# Antibody Fv variants against an RT0821/Lpp0805 family surface protein

The target was an RT0821/Lpp0805 family surface protein from Xanthomonadales.

Target sequence: MGNHVYKKHAKSEYEKDAAQRALNQGASGQKITWSDPRTNEAGYFVALNTKRMSDGRVCRDFRRGLSVGGESVDETTGTACKKSNGQWDVG

Starting heavy (HC) and light (LC) chains, each numbered sequentially: VH: QITLKESGPTLVKPTQTLTLTCTFSGFSKSSTKYGISWIRQPPGKALEWLALIDYESVSFNNPSLKSRLTVTKDTSKNQVVLTMTNMDPVDTATYYCAREDFLGALAYWGQGTLVTVSS VL: DIQMTQSPSSLSTSVGDRVTITCRASQGIRAQLAWYQQKPGKAPKLLIYEASILQSGVASRFSGSGSGTDFTFTISSLQPEDVATYFCQQHFIQPLTFGQGTKLEIK

Backbone model:
Amino acid sequence: MGNHVYKKHAKSEYEKDAAQRALNQGASGQKITWSDPRTNEAGYFVALNTKRMSDGRVCRDFRRGLSVGGESVDETTGTACKKSNGQWDVG
Amino acid sequence: QITLKESGPTLVKPTQTLTLTCTFSGFSKSSTKYGISWIRQPPGKALEWLALIDYESVSFNNPSLKSRLTVTKDTSKNQVVLTMTNMDPVDTATYYCAREDFLGALAYWGQGTLVTVSS
Amino acid sequence: DIQMTQSPSSLSTSVGDRVTITCRASQGIRAQLAWYQQKPGKAPKLLIYEASILQSGVASRFSGSGSGTDFTFTISSLQPEDVATYFCQQHFIQPLTFGQGTKLEIK
Repeated sequence: MGNHVYKKHAKSEYEKDAAQRALNQGASGQKITWSDPRTNEAGYFVALNTKRMSDGRVCRDFRRGLSVGGESVDETTGTACKKSNGQWDVG
Repeated sequence: QITLKESGPTLVKPTQTLTLTCTFSGFSKSSTKYGISWIRQPPGKALEWLALIDYESVSFNNPSLKSRLTVTKDTSKNQVVLTMTNMDPVDTATYYCAREDFLGALAYWGQGTLVTVSS
Repeated sequence: DIQMTQSPSSLSTSVGDRVTITCRASQGIRAQLAWYQQKPGKAPKLLIYEASILQSGVASRFSGSGSGTDFTFTISSLQPEDVATYFCQQHFIQPLTFGQGTKLEIK
């Protein structure tokens, strides 16, 4: 059962790292892939448009995908904003 | 059976625009998570990844070639078209299209087409 | 861009010998590395992906290992049909990049 809520609670450290690397890229928006051999999960993260919000936050649109056992189970878009500690809040 | 085949001119002059077509078949609906990549290989040299157009028709170009590349897809014809502007003799290479899984591995390739850019 | 460096650039050895080729990435790519075989006039053939997973239909004498920046490709017992050029390719971050290749010959 490809449960998106379950995968968010058990997000791979490899996915979290890929997200930070992708969001810290410049304007090119290059796709970064990851895999987790312990869980047979794999995925990608690509950062898209960068925006400056009126309150001063820097935010960036993104697209991500997740597969388990070679089957795509989740592909979503979203927006991440940079926190004061320099990390991106992806959600 | 998955197949890909490149077609287009084999000789272009410097400054001209190259247009290559990749015709593919055997992709199932489940392969919508796969894309088509273009890769080139100058004679006797390493492979260079040029571009990808993915399952949602989003394109990604090698930054080293910037605005020289345009990739489009016509799903009704099972075709992907690469356009490369301002050709130069250094662009002489065999050009391949390949199916790229969404992790970036290239298991299925066309036979390739040699494009010569004559000075 | 991630630069991929292969060693050696060429290798000549005997049928039945063990062959080892290495590939180094200029930055960490975890295990996201593929190996290809290319014979003259032909497109590359995928042998291994994710550093160690054998592509379907590929002979078991081919294997791969490594993670991070250092990777190894092995042919356990060289066969005549293995004469080819071998390339590594990182599939971690775009642009996808390839090693310069290792030309394998039989003495």

All structures and binding outcomes here were predicted, and none was checked by experiment.

## The heavy-chain loops and their light-chain neighbors

The first candidate combined HC K33H with LC Q94L. The lysine had rested against target S72, while the glutamine had packed against target Q30 and K31 and hydrogen-bonded to both. In the starting design, which served as the reference, these edits were predicted to be very unfavorable to binding. The complex could not be modelled reliably, so the loss had no structural explanation.

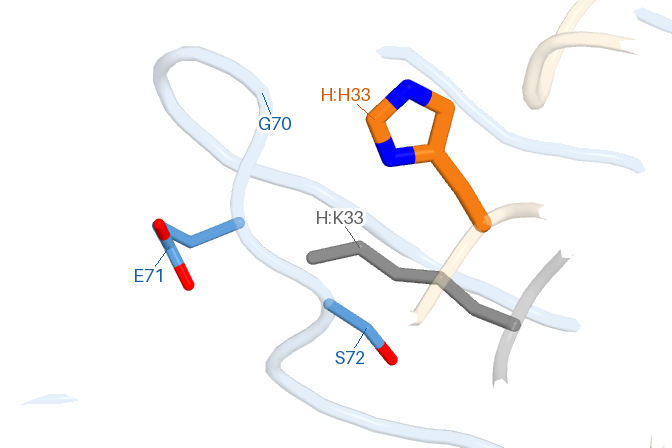
HC K33H overlaid on the reference pose near target G70, E71 and S72, with the old side chain gray, the new one orange and target residues blue. Each close-up shows one of several predicted models, with close polar atoms joined by dashes; a bond that most other predictions lack is treated as absent in the text.

HC Y55S and HC F102L replaced a tyrosine hydrogen-bonded to target E75 and a phenylalanine lying against target G43, Y44, L66 and S67. In silico, the pair lowered affinity. No dependable pose emerged, though lost aromatic surface was a plausible cause.

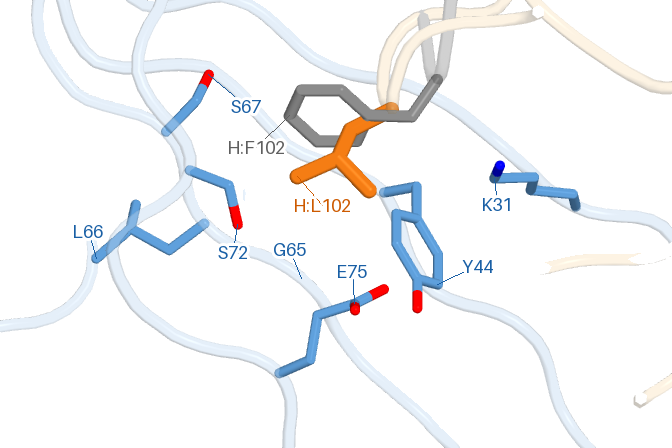
HC F102L with target Y44, L66 and S67.

HC F60Y added a hydroxyl to a ring touching target K31, and LC Q94S shortened the glutamine beside target Q30 and K31. The calculation suggested poorer binding. The new geometry was too uncertain to implicate either edit.

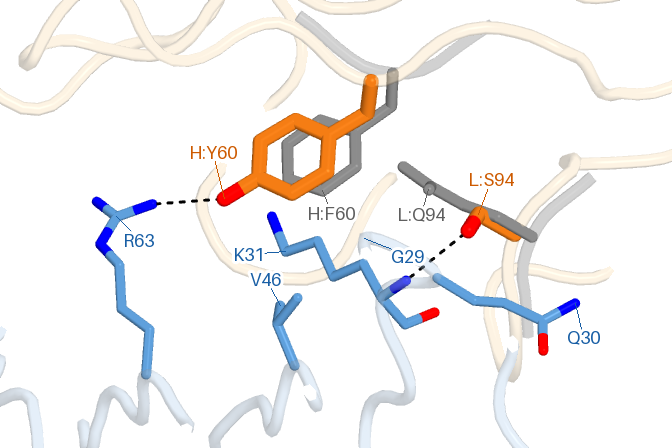
HC F60Y and LC Q94S with target G29, Q30 and K31.

HC L103D put a charge where leucine had met target A42, and LC P95T replaced a proline that grazed target Q30. This candidate was expected to bind far more weakly than the reference. Its contacts were unresolved, but burying a carboxylate or freeing a proline-constrained loop could each have been costly.

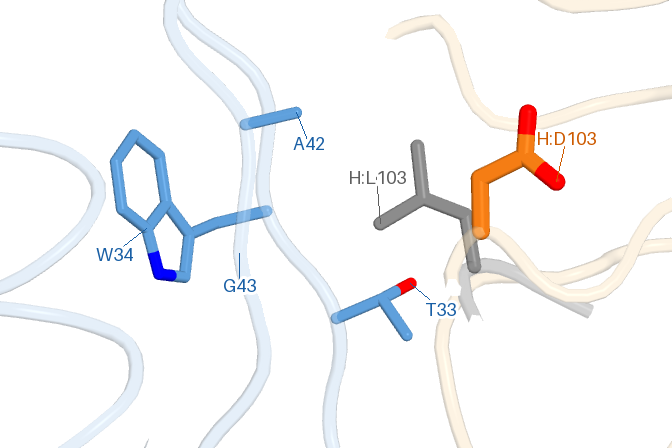
HC L103D overlaid on the reference pose near target T33, A42 and G43.

HC F102Y extended the ring lying on target G43, Y44, L66 and S67, while LC I93L moved the branch of a side chain touching target I32. Predicted recognition was much poorer. The model gave no trustworthy arrangement to show why such conservative edits mattered.

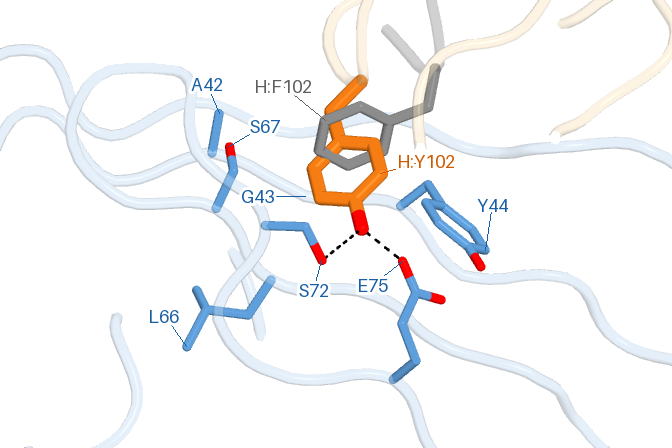
HC F102Y with target G43, Y44, L66 and S67.

HC Y55K replaced the tyrosine at target E75, and LC Q32L replaced a glutamine that hydrogen-bonded to target T33 and leaned on target W34. Computed binding was much weaker. No salt bridge from the lysine could be established, since the pose was uncertain. Leucine's lack of side-chain hydrogen bonds may have contributed.

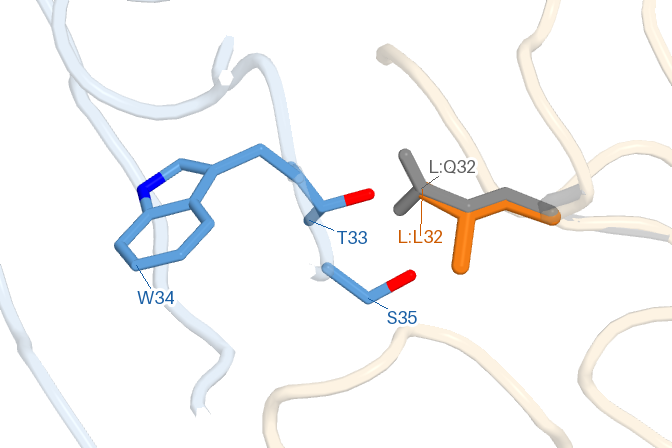
LC Q32L overlaid on the reference pose near target T33, W34 and S35.

## CDR-H3 and CDR-L3

HC F102Y, at the ring beside target Y44, was next paired with LC I93G, which removed the side chain touching target I32. The combination appeared unfavorable to predicted binding, and again no clear pose resulted. The penalty was smaller than with LC I93L, hinting that hydrophobic bulk alone was not what LC position 93 required.

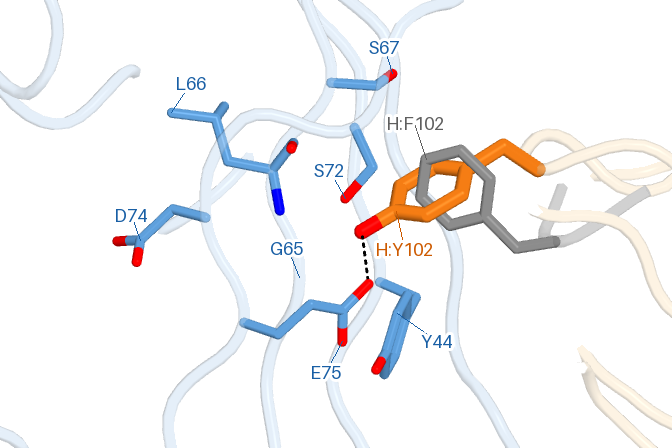
HC F102Y with target Y44, G65, L66 and S67.

HC L103N changed the leucine at target A42. LC F92V shrank a residue that lay against target R21 and I32 and bonded through its backbone to target T33. In silico, affinity was about the same, and the reference was retained. The asparagine made a backbone hydrogen bond to target T33, and the valine kept the backbone pairing there but lost the ring's packing. That ring thus seemed dispensable, although compensation between the edits was possible.

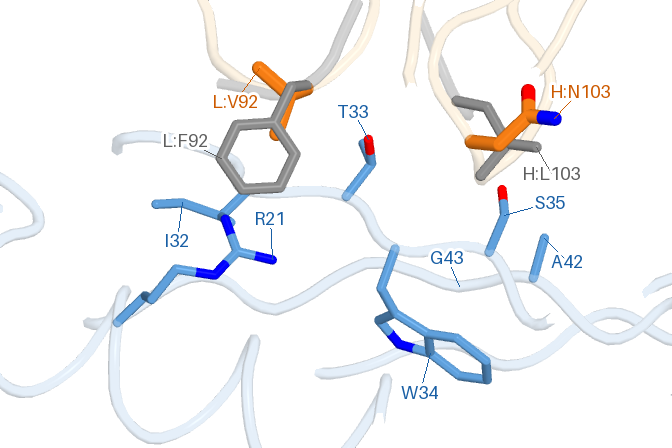
LC F92V and HC L103N with target R21, I32, T33 and A42.

HC F102M and HC L103G changed adjacent residues that together covered target A42, G43, Y44, L66 and S67. Modelling suggested poorer binding. The binder's placement was unclear, but a smaller, more flexible loop tip might have covered this patch less well.

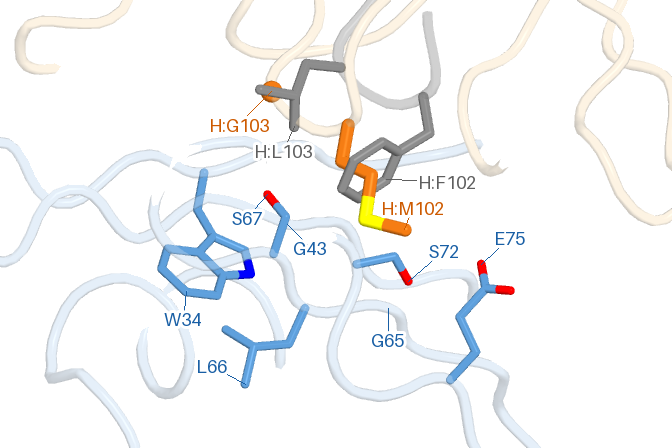
HC F102M and HC L103G with target G43, L66 and S67.

## The light-chain loops and their heavy-chain neighbors

LC R30N replaced an arginine that touched target Y14 and formed a salt bridge with target D17, but also sat near the positive target R21. LC A31F enlarged an alanine with no persistent contact. This candidate was predicted to bind far more strongly and became the reference.

The asparagine still touched target Y14, and the phenylalanine packed against target Y14 and P37. Tyrosine and proline rings make good partners for an aromatic side chain. This packing, relief of charge repulsion, or both probably outweighed the lost salt bridge. Elsewhere, HC K33 gained a salt bridge with target E75.

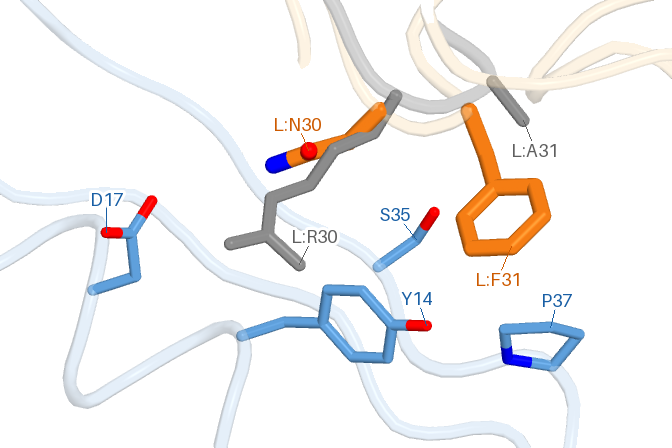
LC R30N and LC A31F with target Y14, D17 and P37.

HC L103V shortened a leucine now touching target T33, A42 and G43, while LC Q32R replaced the glutamine hydrogen-bonded to target T33 and S35. Modelled recognition was poorer. The valine still reached target T33 but not A42 or G43. The arginine bonded to target T33 and S35 but lost the bond to the latter's backbone. Either loss might have explained the decline.

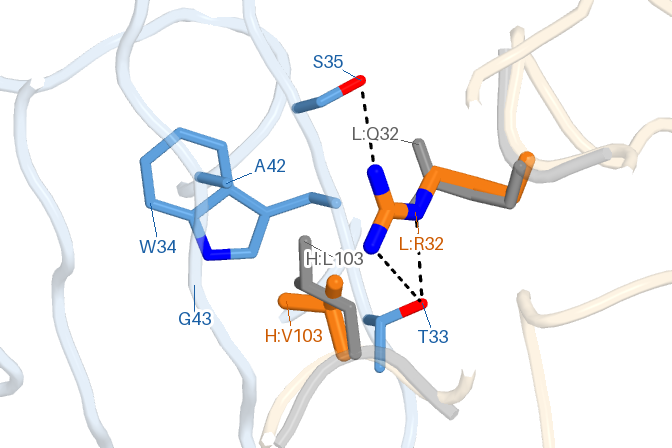
LC Q32R and HC L103V with target T33, S35, A42 and G43.

LC F92Y and LC Q94Y changed the ring against target R21 and I32 and the glutamine beside target Q30 and K31. Predicted binding was much weaker. Backbone pairing survived at both positions, and LC Y92 hydrogen-bonded to target R21 while leaving target I32. LC Q32 lost a hydrogen bond to target S35, but these modest shifts did not explain so large a drop.

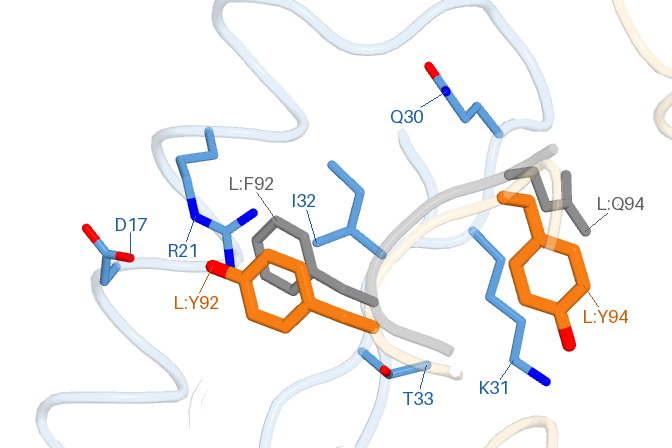
LC F92Y and LC Q94Y with target R21, Q30, K31 and I32.

HC K33R replaced the lysine salt-bridged to target E75, and LC F92W enlarged the ring at target R21 and I32. In the model, the pair seemed highly unfavorable to binding. Crowding was conceivable, but there was no reliable structure to confirm it.

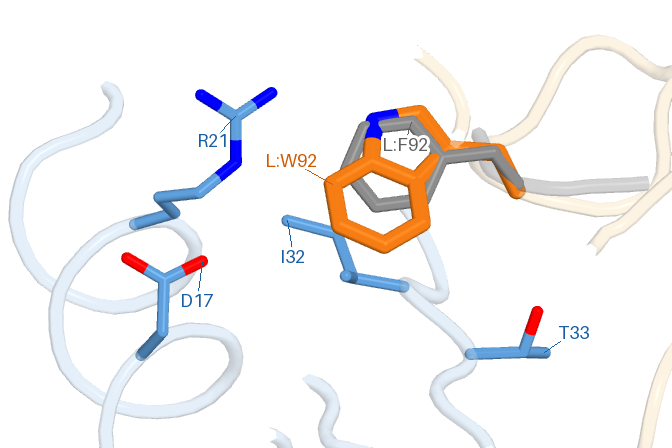
LC F92W with target D17, R21, I32 and T33.

LC E50D shortened a glutamate resting on target S35, and LC F92M exchanged the ring at target R21 and I32 for a flexible chain. In silico, affinity rose, and both edits entered the reference. The aspartate made no lasting contact, and the methionine kept only the backbone pairing with target T33. LC Q32 regained a bond to the backbone of target T33, but the contacts offered no clear reason for the gain.

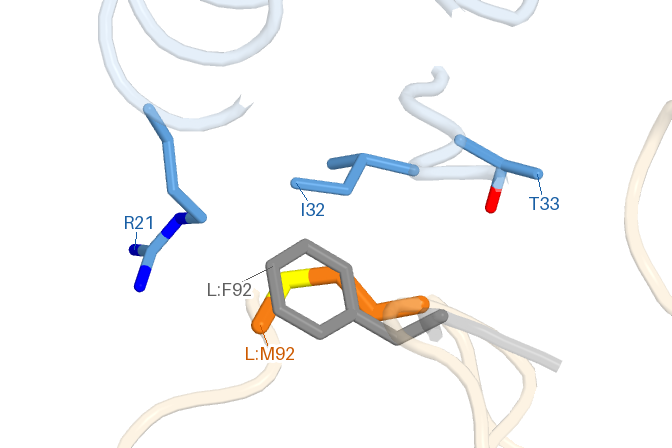
LC F92M with target R21, I32 and T33.

HC S59R altered a serine with no regular target contact, and LC I93P replaced the isoleucine against target I32. The calculation suggested much poorer binding. The arginine found no stable partner, and the proline only brushed target K31 and I32. Proline may have sacrificed packing or strained a segment whose neighboring residues paired with the target backbone.

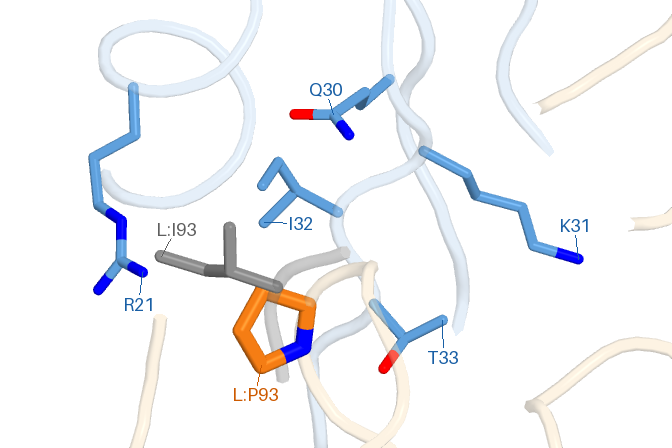
LC I93P with target K31, I32 and T33.

LC D50E restored the glutamate, and LC L96Y introduced an aromatic ring. Neither outgoing residue had consistently touched the target. Predicted binding was stronger, and both edits were kept. The glutamate again rested on target S35, while the tyrosine lightly contacted target K31 and T33. HC F102 recovered a backbone hydrogen bond to target K31 and HC L103 its contact with target G43, so better seating of CDR-H3 may have helped.

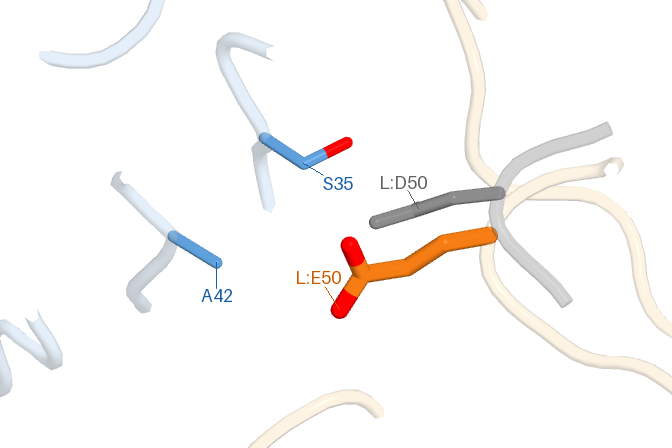
LC D50E with target S35 and A42.

## The interface as a whole

The best design carried LC R30N, A31F, F92M and L96Y with an unchanged HC, and was predicted to bind far better than the start.

Its sequences: VH: QITLKESGPTLVKPTQTLTLTCTFSGFSKSSTKYGISWIRQPPGKALEWLALIDYESVSFNNPSLKSRLTVTKDTSKNQVVLTMTNMDPVDTATYYCAREDFLGALAYWGQGTLVTVSS VL: DIQMTQSPSSLSTSVGDRVTITCRASQGINFQLAWYQQKPGKAPKLLIYEASILQSGVASRFSGSGSGTDFTFTISSLQPEDVATYFCQQHMIQPYTFGQGTKLEIK

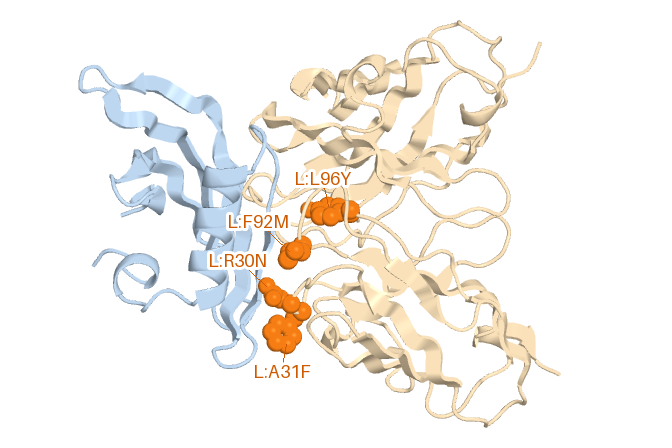
The whole final complex, with the target pale blue, the binder pale orange and side chains differing from the start as orange spheres.

The predictions favored a binder that hydrogen-bonded along target Q30 to S35, using the backbones of LC residues 91, 92 and 94 together with LC Q32. Around these bonds, they favored neutral LC N30 and aromatic LC F31 at target Y14, branched LC I93 at target I32, and hydrophobic HC F102 and L103 over target A42 to Y44. Acidic HC D54 and E100 met target R63 and K31, respectively. The preferred design also had methionine at LC 92 and tyrosine at LC 96, although neither side chain made much contact.

The predictions disfavored candidates with larger rings at LC 92, proline at LC 93, aspartate or small side chains at HC 103, or replacements for HC K33, HC Y55, HC F102, LC Q32 or LC Q94. Because every candidate carried paired edits, these preferences applied most securely to the combinations tested.